User: The target is a DNA methylase: MSSGKGMGGHQSHASRTTTWLTPPAILRALGDFDLDPCGYPGWPTATRMICLPDDGLAADWAGRVWLNPPYGLAQWAWLAKLAAHGHGTALIFARTETRGFVNEVWGKADALFFLHGRIHFHRPGGERAQANAGAPSVLVAYGPQDVAVLAECSLAGTFIQLNRARRAAA

The starting minibinder is: QDEDEESEEEQWKEFVKLLKELANEVGDIDLFKKFMKKFMDEIEKNGDDEFDYEIRIKIMKKKLKKVKKLKAQ

Folding the sequences together gives this model.
Amino acid sequence: MSSGKGMGGHQSHASRTTTWLTPPAILRALGDFDLDPCGYPGWPTATRMICLPDDGLAADWAGRVWLNPPYGLAQWAWLAKLAAHGHGTALIFARTETRGFVNEVWGKADALFFLHGRIHFHRPGGERAQANAGAPSVLVAYGPQDVAVLAECSLAGTFIQLNRARRAAA
Amino acid sequence: QDEDEESEEEQWKEFVKLLKELANEVGDIDLFKKFMKKFMDEIEKNGDDEFDYEIRIKIMKKKLKKVKKLKAQ
């Protein structure tokens, strides 16, 4: 659970209070981030970290955002804010045919990078966990800088650029 | 095991390859969003609560063929 305040209802997934920490190798491939609004103390991902008990969803966002949101229905509010902010990258499970994914990713994102291998998320304390319980992961870019980073990154995956900003070239 | 992981990864790679091809062929993001919504509805009708790549690949191939046919007219 990211903030506790933004995580409500009956999202009873195994990770309701479980924190799945961003693998450092992914961050190394994507460069520096200015803000992680859904951060974990002691696991640096960005220059500014918003961690519980502060509510990163309620805060003002600035700069290049890294977002590893809580799993479940609550994640879509975070992605909606990232899309409105327009400068950042999210890491989520690739459930490409769900309503949230259609609305917040297919409808709003500028590019996707579908990771080919399973990611091994880390738990607090540094140990690797069984991440991706049957689902692969995707990086989702909003804004041209983040698109370019995904297009050029060294990670193993499939890059898809959506045709929003590209319409000017046609 | 290694065999299961390799097979699952290959099906995933095939699915995302088809997804990339469909996104390129459709071009229009609003139309692509409508396709993905219909795709979601088909998966739900099949009662598939797990990530079943074989079914998803089959549906994507059928839709991609249809999109290519319409563009050829």
């Amino acid at each position: 659970m990211s903030s506790g305040k933004g995580m409500g209802g009956h999202q009873s997934h195994a990770s309701r209070t479980t924190t799945w920490l961003t693998p450092p190798a992914i961050l190394r491939a994507l460069g520096d981030f200015d803000l992680d609004p859904c951060g974990y103390p002691g696991w640096p991902t960005a220059t500014r970290m918003i961690c519980l008990p502060d509510d990163g969803l309620a805060a003002d966002w600035a700069g290049r955002v890294w977002l590893n949101p809580p799993y479940g229905l609550a994640q879509w509010a975070w992605l909606a804010k990232l899309a409105a902010h327009g400068h950042g990258t999210a890491l989520i499970f690739a459930r490409t045919e769900t309503r949230g994914f259609v609305n917040e990713v297919w409808g709003k994102a500028d590019a996707l990078f579908f990771l080919h291998g399973r990611i091994h998320f880390h738990r607090p304390g540094g140990e690797r966990a069984q991440a991706n319980a049957g689902a692969p992961s995707v990086l989702v870019a909003y804004g041209p800088q983040d698109v370019a980073v995904l297009a050029e990154c060294s990670l193993a995956g499939t890059f898809i650029q959506l045709n929003r900003a590209r319409r000017a070239a046609a | 095991q290694d065999e299961d992981e390799e097979s699952e990864e290959e099906q995933w790679k095939e699915f995302v390859k088809l997804l990339k091809e469909l996104a390129n062929e459709v071009g229009d993001i609003d139309l692509f969003k409508k396709f993905m919504k219909k795709f979601m509805d088909e998966i739900e009708k099949n009662g598939d609560d797990e990530f079943d790549y074989e079914i998803r690949i089959k549906i994507m191939k059928k839709k991609l063929k249809k999109v290519k046919k319409l563009k050829a007219q």

Model: All structures and binding outcomes here are computed predictions rather than measurements.

User: Assess whether changing the binder by W12A, K13R, K37M and M40Y damages binding.

Model: It does; predicted binding suffers greatly. No reliable pose emerges. Binder Trp12, in helix 1, lies against target Ala94, Phe114, His116 and Pro136, so losing its ring is a plausible cause, though the other changes may contribute.

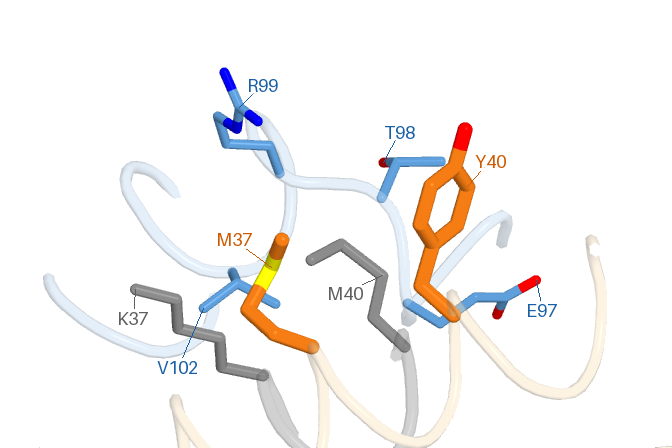
M40Y and K37M near target Glu97, Thr98, Arg99 and Val102, with old side chains gray, new ones orange and target residues blue. Throughout, dashed lines are the polar contacts of just the one model drawn; only those that persist from model to model count as bonds in the text.

User: Assuming the F51V, R56K variant were built, would it beat the incumbent, our best design so far?

Model: Probably not; they're predicted to be even, so the start stays. Lys56 keeps arginine's positive charge and salt bridge to target Glu97, while Val51, in a binder loop, gives up only glancing contacts.

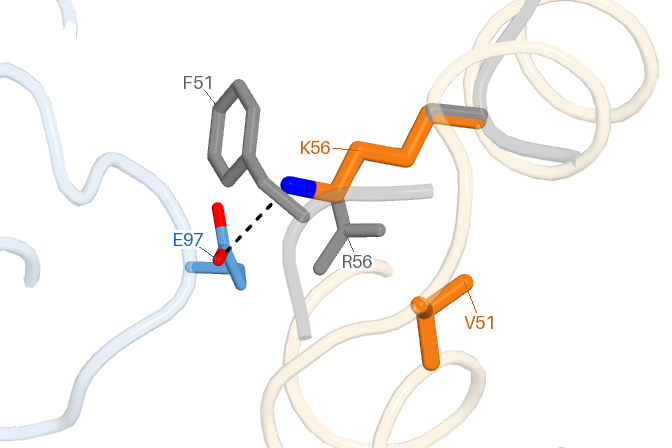
F51V and R56K with target Glu97, the old binder overlaid on the new pose.

User: What's your best estimate: does Y53F with I55V strengthen, weaken or preserve binding?

Model: Preserves it, by this prediction. In helix 3, Phe53 still meets target Pro136 and adds Met7, suggesting the hydroxyl is dispensable. Binder position 55 has no lasting contact either way.

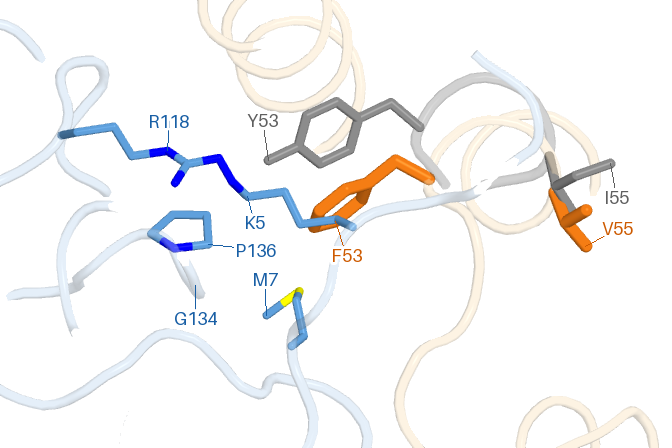
Y53F and I55V with target Met7, Arg118 and Pro136.

User: Assess whether L19D with A23S damages binding.

Model: It does; modelled binding falls sharply, with no dependable pose. Binder Leu19, in helix 1, rests against target Trp106 and Phe114, where burying a charged aspartate is probably costly. Binder Ala23 only grazes target Ile160, but its change isn't tested separately.

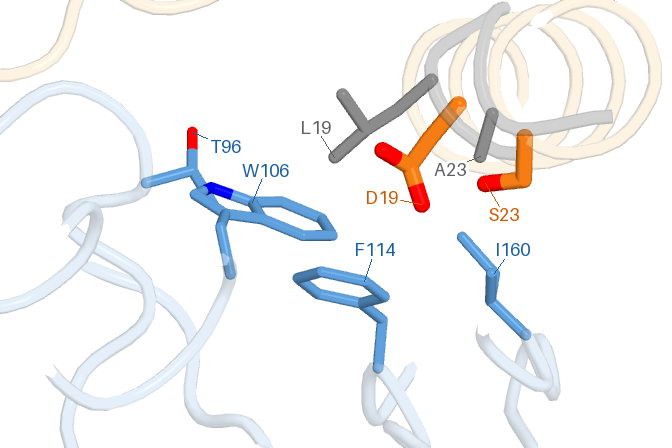
L19D and A23S laid onto the earlier pose, beside target Trp106, Phe114 and Ile160.

User: If built, would the I43V, F51Y variant beat the incumbent?

Model: Probably not; the prediction is a tie. The shorter Val43, in helix 2, just brushes target Glu97, Tyr51 finds no stable partner, and binder Asp48 approaches the like-charged Glu97. These differences appear tolerable.

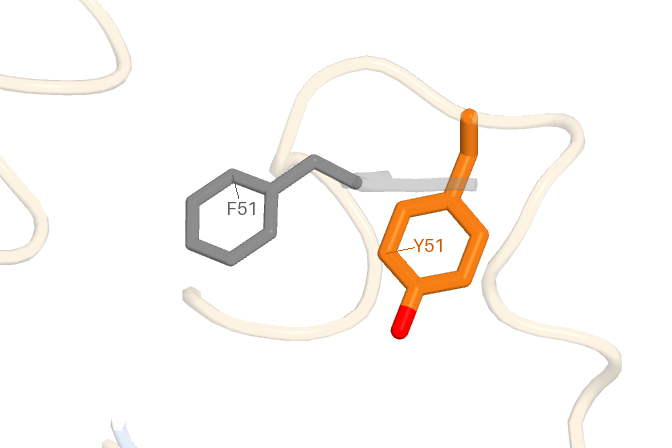
F51Y, with the old binder overlaid on the new pose and no target residue near enough to draw.

User: Would you estimate that V16H with M36Q strengthens, weakens or preserves binding?

Model: Weakens it greatly, by this prediction, leaving no trustworthy pose. Binder Val16 normally meets target Phe114 and Thr158, while binder Met36, in helix 2, meets target Thr96 and Trp106. Both replacements are more polar, which probably suits this aromatic surface poorly.

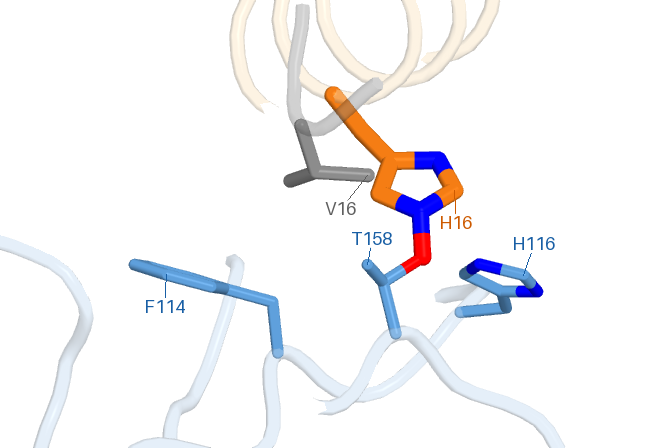
V16H beside target Phe114, His116 and Thr158.

User: Assess whether K13G, V16I, F32Y and F51I together damage binding.

Model: They do; predicted binding suffers badly, and the pose is uncertain. Glycine removes binder Lys13's side chain from target His116 and may loosen helix 1. Binder Ile16 and Tyr32 could crowd target Phe114 and Trp106, respectively. No single cause is isolated.

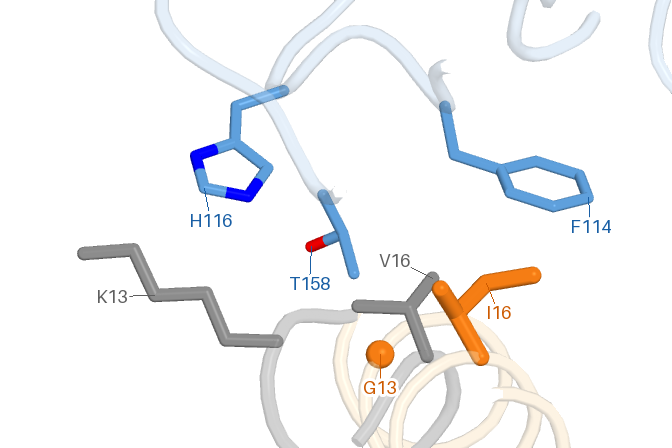
V16I and K13G near target Phe114, His116 and Thr158.

User: Assuming the F39K, Y53L variant were built, would it beat the incumbent?

Model: Probably not; it's expected to fall short. Lys39, in helix 2, touches target Glu97 without forming a salt bridge, and Leu53 loses target Pro136. The pose shifts, pairing binder Asp48 with target Arg95, which apparently doesn't make up for the two lost rings.

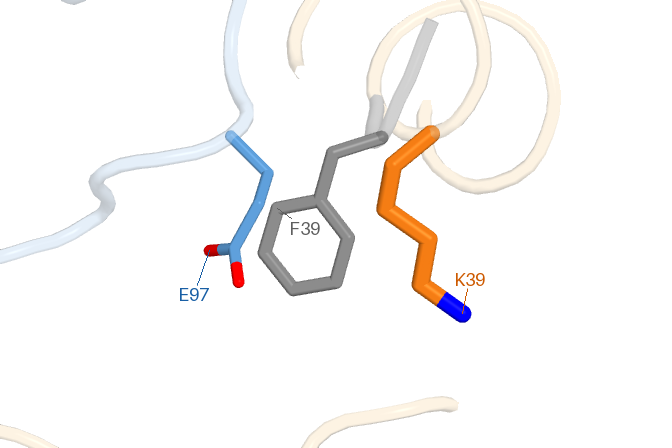
F39K beside target Glu97.

User: Could you estimate whether K13S with K37F strengthens, weakens or preserves binding?

Model: Weakens it, as modelled. Binder Phe37 and Met36 now lean on target Val102, but the short Ser13 no longer holds target His116. That loss may outweigh the gain.

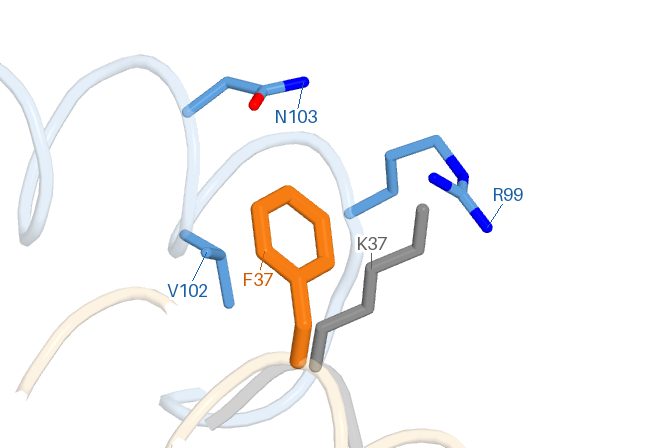
K37F near target Arg99, Val102 and Asn103.

User: Assess whether W12F with F39Y damages binding.

Model: It doesn't; predicted binding improves greatly, and this variant becomes the incumbent. Phe12 keeps a ring against target Phe114 and Pro136, despite losing tryptophan's hydrogen bond to the Leu115 backbone. Tyr39 stays on target Glu97 and adds a hydrogen bond to Thr96, presumably through its hydroxyl. Binder Phe15 also reaches Thr96, and binder Glu9 bonds to target Gly117's backbone. Neither change can take sole credit.

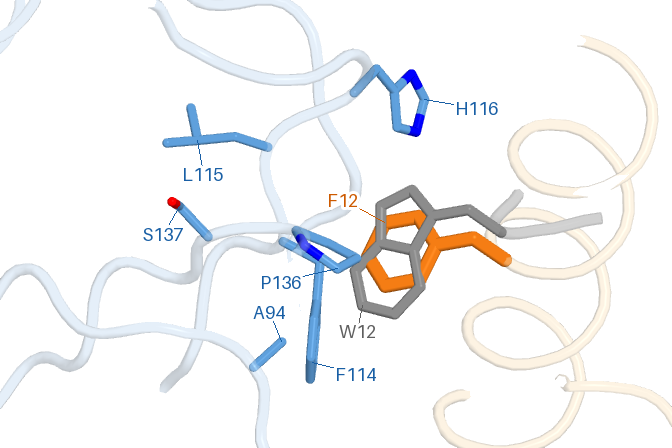
W12F among target Ala94, Phe114, Leu115, His116 and Pro136.

User: Would a variant adding E9M, M40A, E50P and F51D beat this incumbent?

Model: Probably not; they're computed to be level, so these changes aren't kept. Binder Glu9 and Glu50 give up salt bridges to target Arg118 and Arg95, but binder Glu8 and Asp51 take them over, perhaps compensating. Ala40, in helix 2, retains only target Glu97 from methionine's broader footprint.

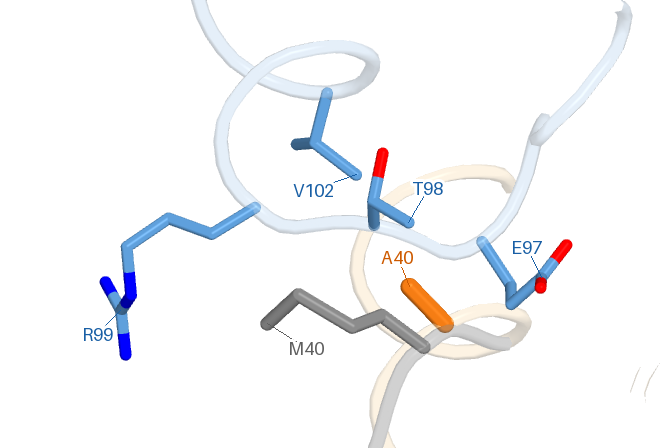
M40A beside target Glu97, Thr98, Arg99 and Val102.

User: By your estimate, does K20M with M36V strengthen, weaken or preserve binding?

Model: Weakens it severely, in the prediction, and no pose is convincing. Methionine cannot replace the hydrogen bond from Lys20, in binder helix 1, to target Phe159's backbone. The shorter, branched Val36 may also fail to reach target Trp106.

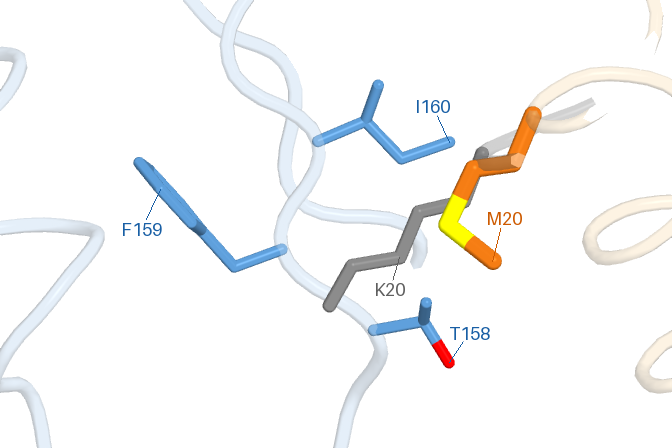
K20M beside target Thr158, Phe159 and Ile160.

User: Assess whether K13R, K20D, I29V and Y53K damage binding.

Model: They do; computed binding drops steeply. Asp20 still touches target Ile160 but loses the Phe159 backbone bond, a likely contributor. Arg13 keeps target His116, Val29 trades a faint touch on target Trp106 for Asn163, and Lys53 loses only marginal contacts.

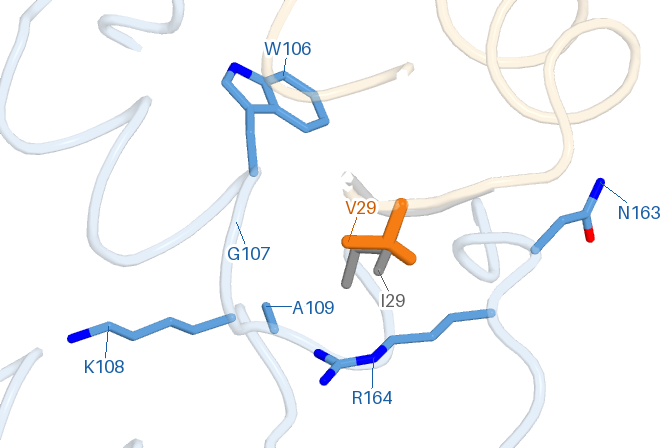
I29V near target Trp106, Asn163 and Arg164.

User: Assuming the D2E, K13I, K33L, M40A variant were built, would it beat the incumbent?

Model: Most likely, yes; it's predicted to bind better and becomes the incumbent. Ile13 stays on target His116, while Leu33, in helix 2, keeps target Gly107 and exchanges Val102 for Trp106. Nonpolar side chains may suit those rings better than lysines, though neither change is isolated. Ala40 keeps only target Glu97, Glu2 makes no lasting contact, and binder Lys20 regains target Thr158.

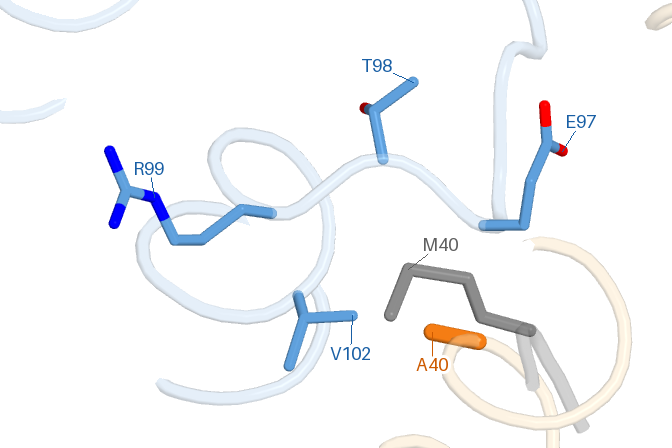
M40A with target Glu97, Thr98, Arg99 and Val102.

User: Could you estimate whether V16Y with A40S strengthens, weakens or preserves binding?

Model: Preserves it, by this prediction, and the incumbent stays. Tyr16 fits against target Phe114 and Thr158 as valine does, and Ser40 hydrogen-bonds to target Glu97's backbone. Possibly offsetting that, binder Phe12 loses Phe114 and binder Asp48 nears the negative Glu97.

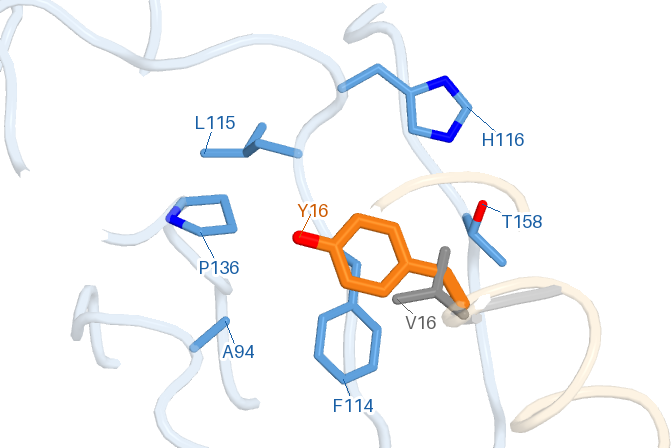
V16Y near target Phe114, His116 and Thr158.

User: Assess whether E8K, K20M, A40I and F51W damage binding.

Model: They do; predicted binding suffers heavily. Met20 loses the bond to target Phe159, and Lys8 loses a fleeting contact with target Arg118. Binder Leu19 leaves target Phe114, while binder Ile29 and Phe32 leave target Leu162. Ile40 adds target Thr98 and Trp51 adds target Arg95 and Gly134, apparently without compensating.

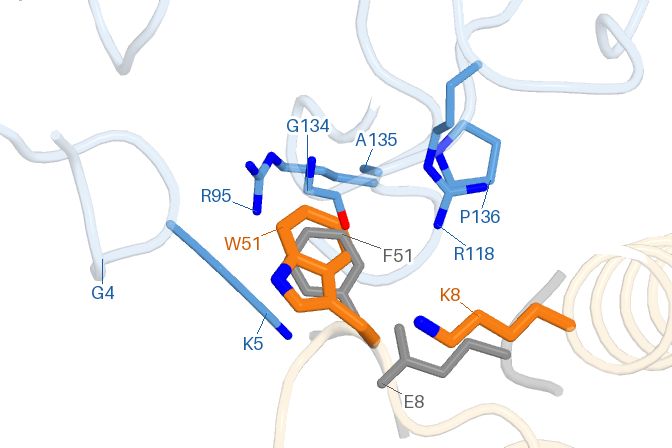
F51W and E8K near target Arg95, Arg118, Gly134 and Ala135.

User: Which design is best overall?

Model: The one carrying D2E, W12F, K13I, K33L, F39Y and M40A, predicted to bind far better than the start: QEEDEESEEEQFIEFVKLLKELANEVGDIDLFLKFMKKYADEIEKNGDDEFDYEIRIKIMKKKLKKVKKLKAQ

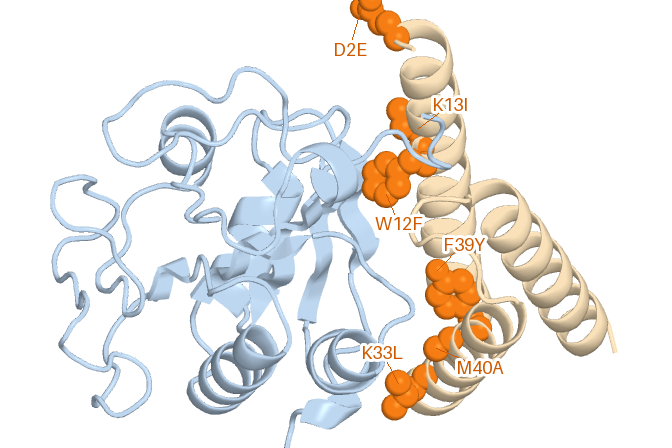
The final complex, with the target pale blue, the binder pale orange and side chains differing from the start as orange spheres.

User: What does this target want from a binder?

Model: The predictions favor a largely nonpolar face across helices 1 and 2, covering target Trp106, Phe114, His116 and Pro136. In helix 1 that means an aromatic ring at 12, a side chain such as isoleucine at 13, valine or tyrosine at 16, and leucine at 19. Helix 2 supplies Phe32, Leu33 and Met36.

They also favor specific polar links: binder Lys20 to target Phe159's backbone, binder Tyr39 to target Thr96, and a positive charge at binder position 56 facing target Glu97. Binder positions 40 and 51 appear more forgiving.

Because the changes come in groups, individual preferences remain inferences. Still, the predictions argue against very small side chains at binder positions 12 and 13, a charge at 19, replacing Lys20, and polar or shorter residues at 36.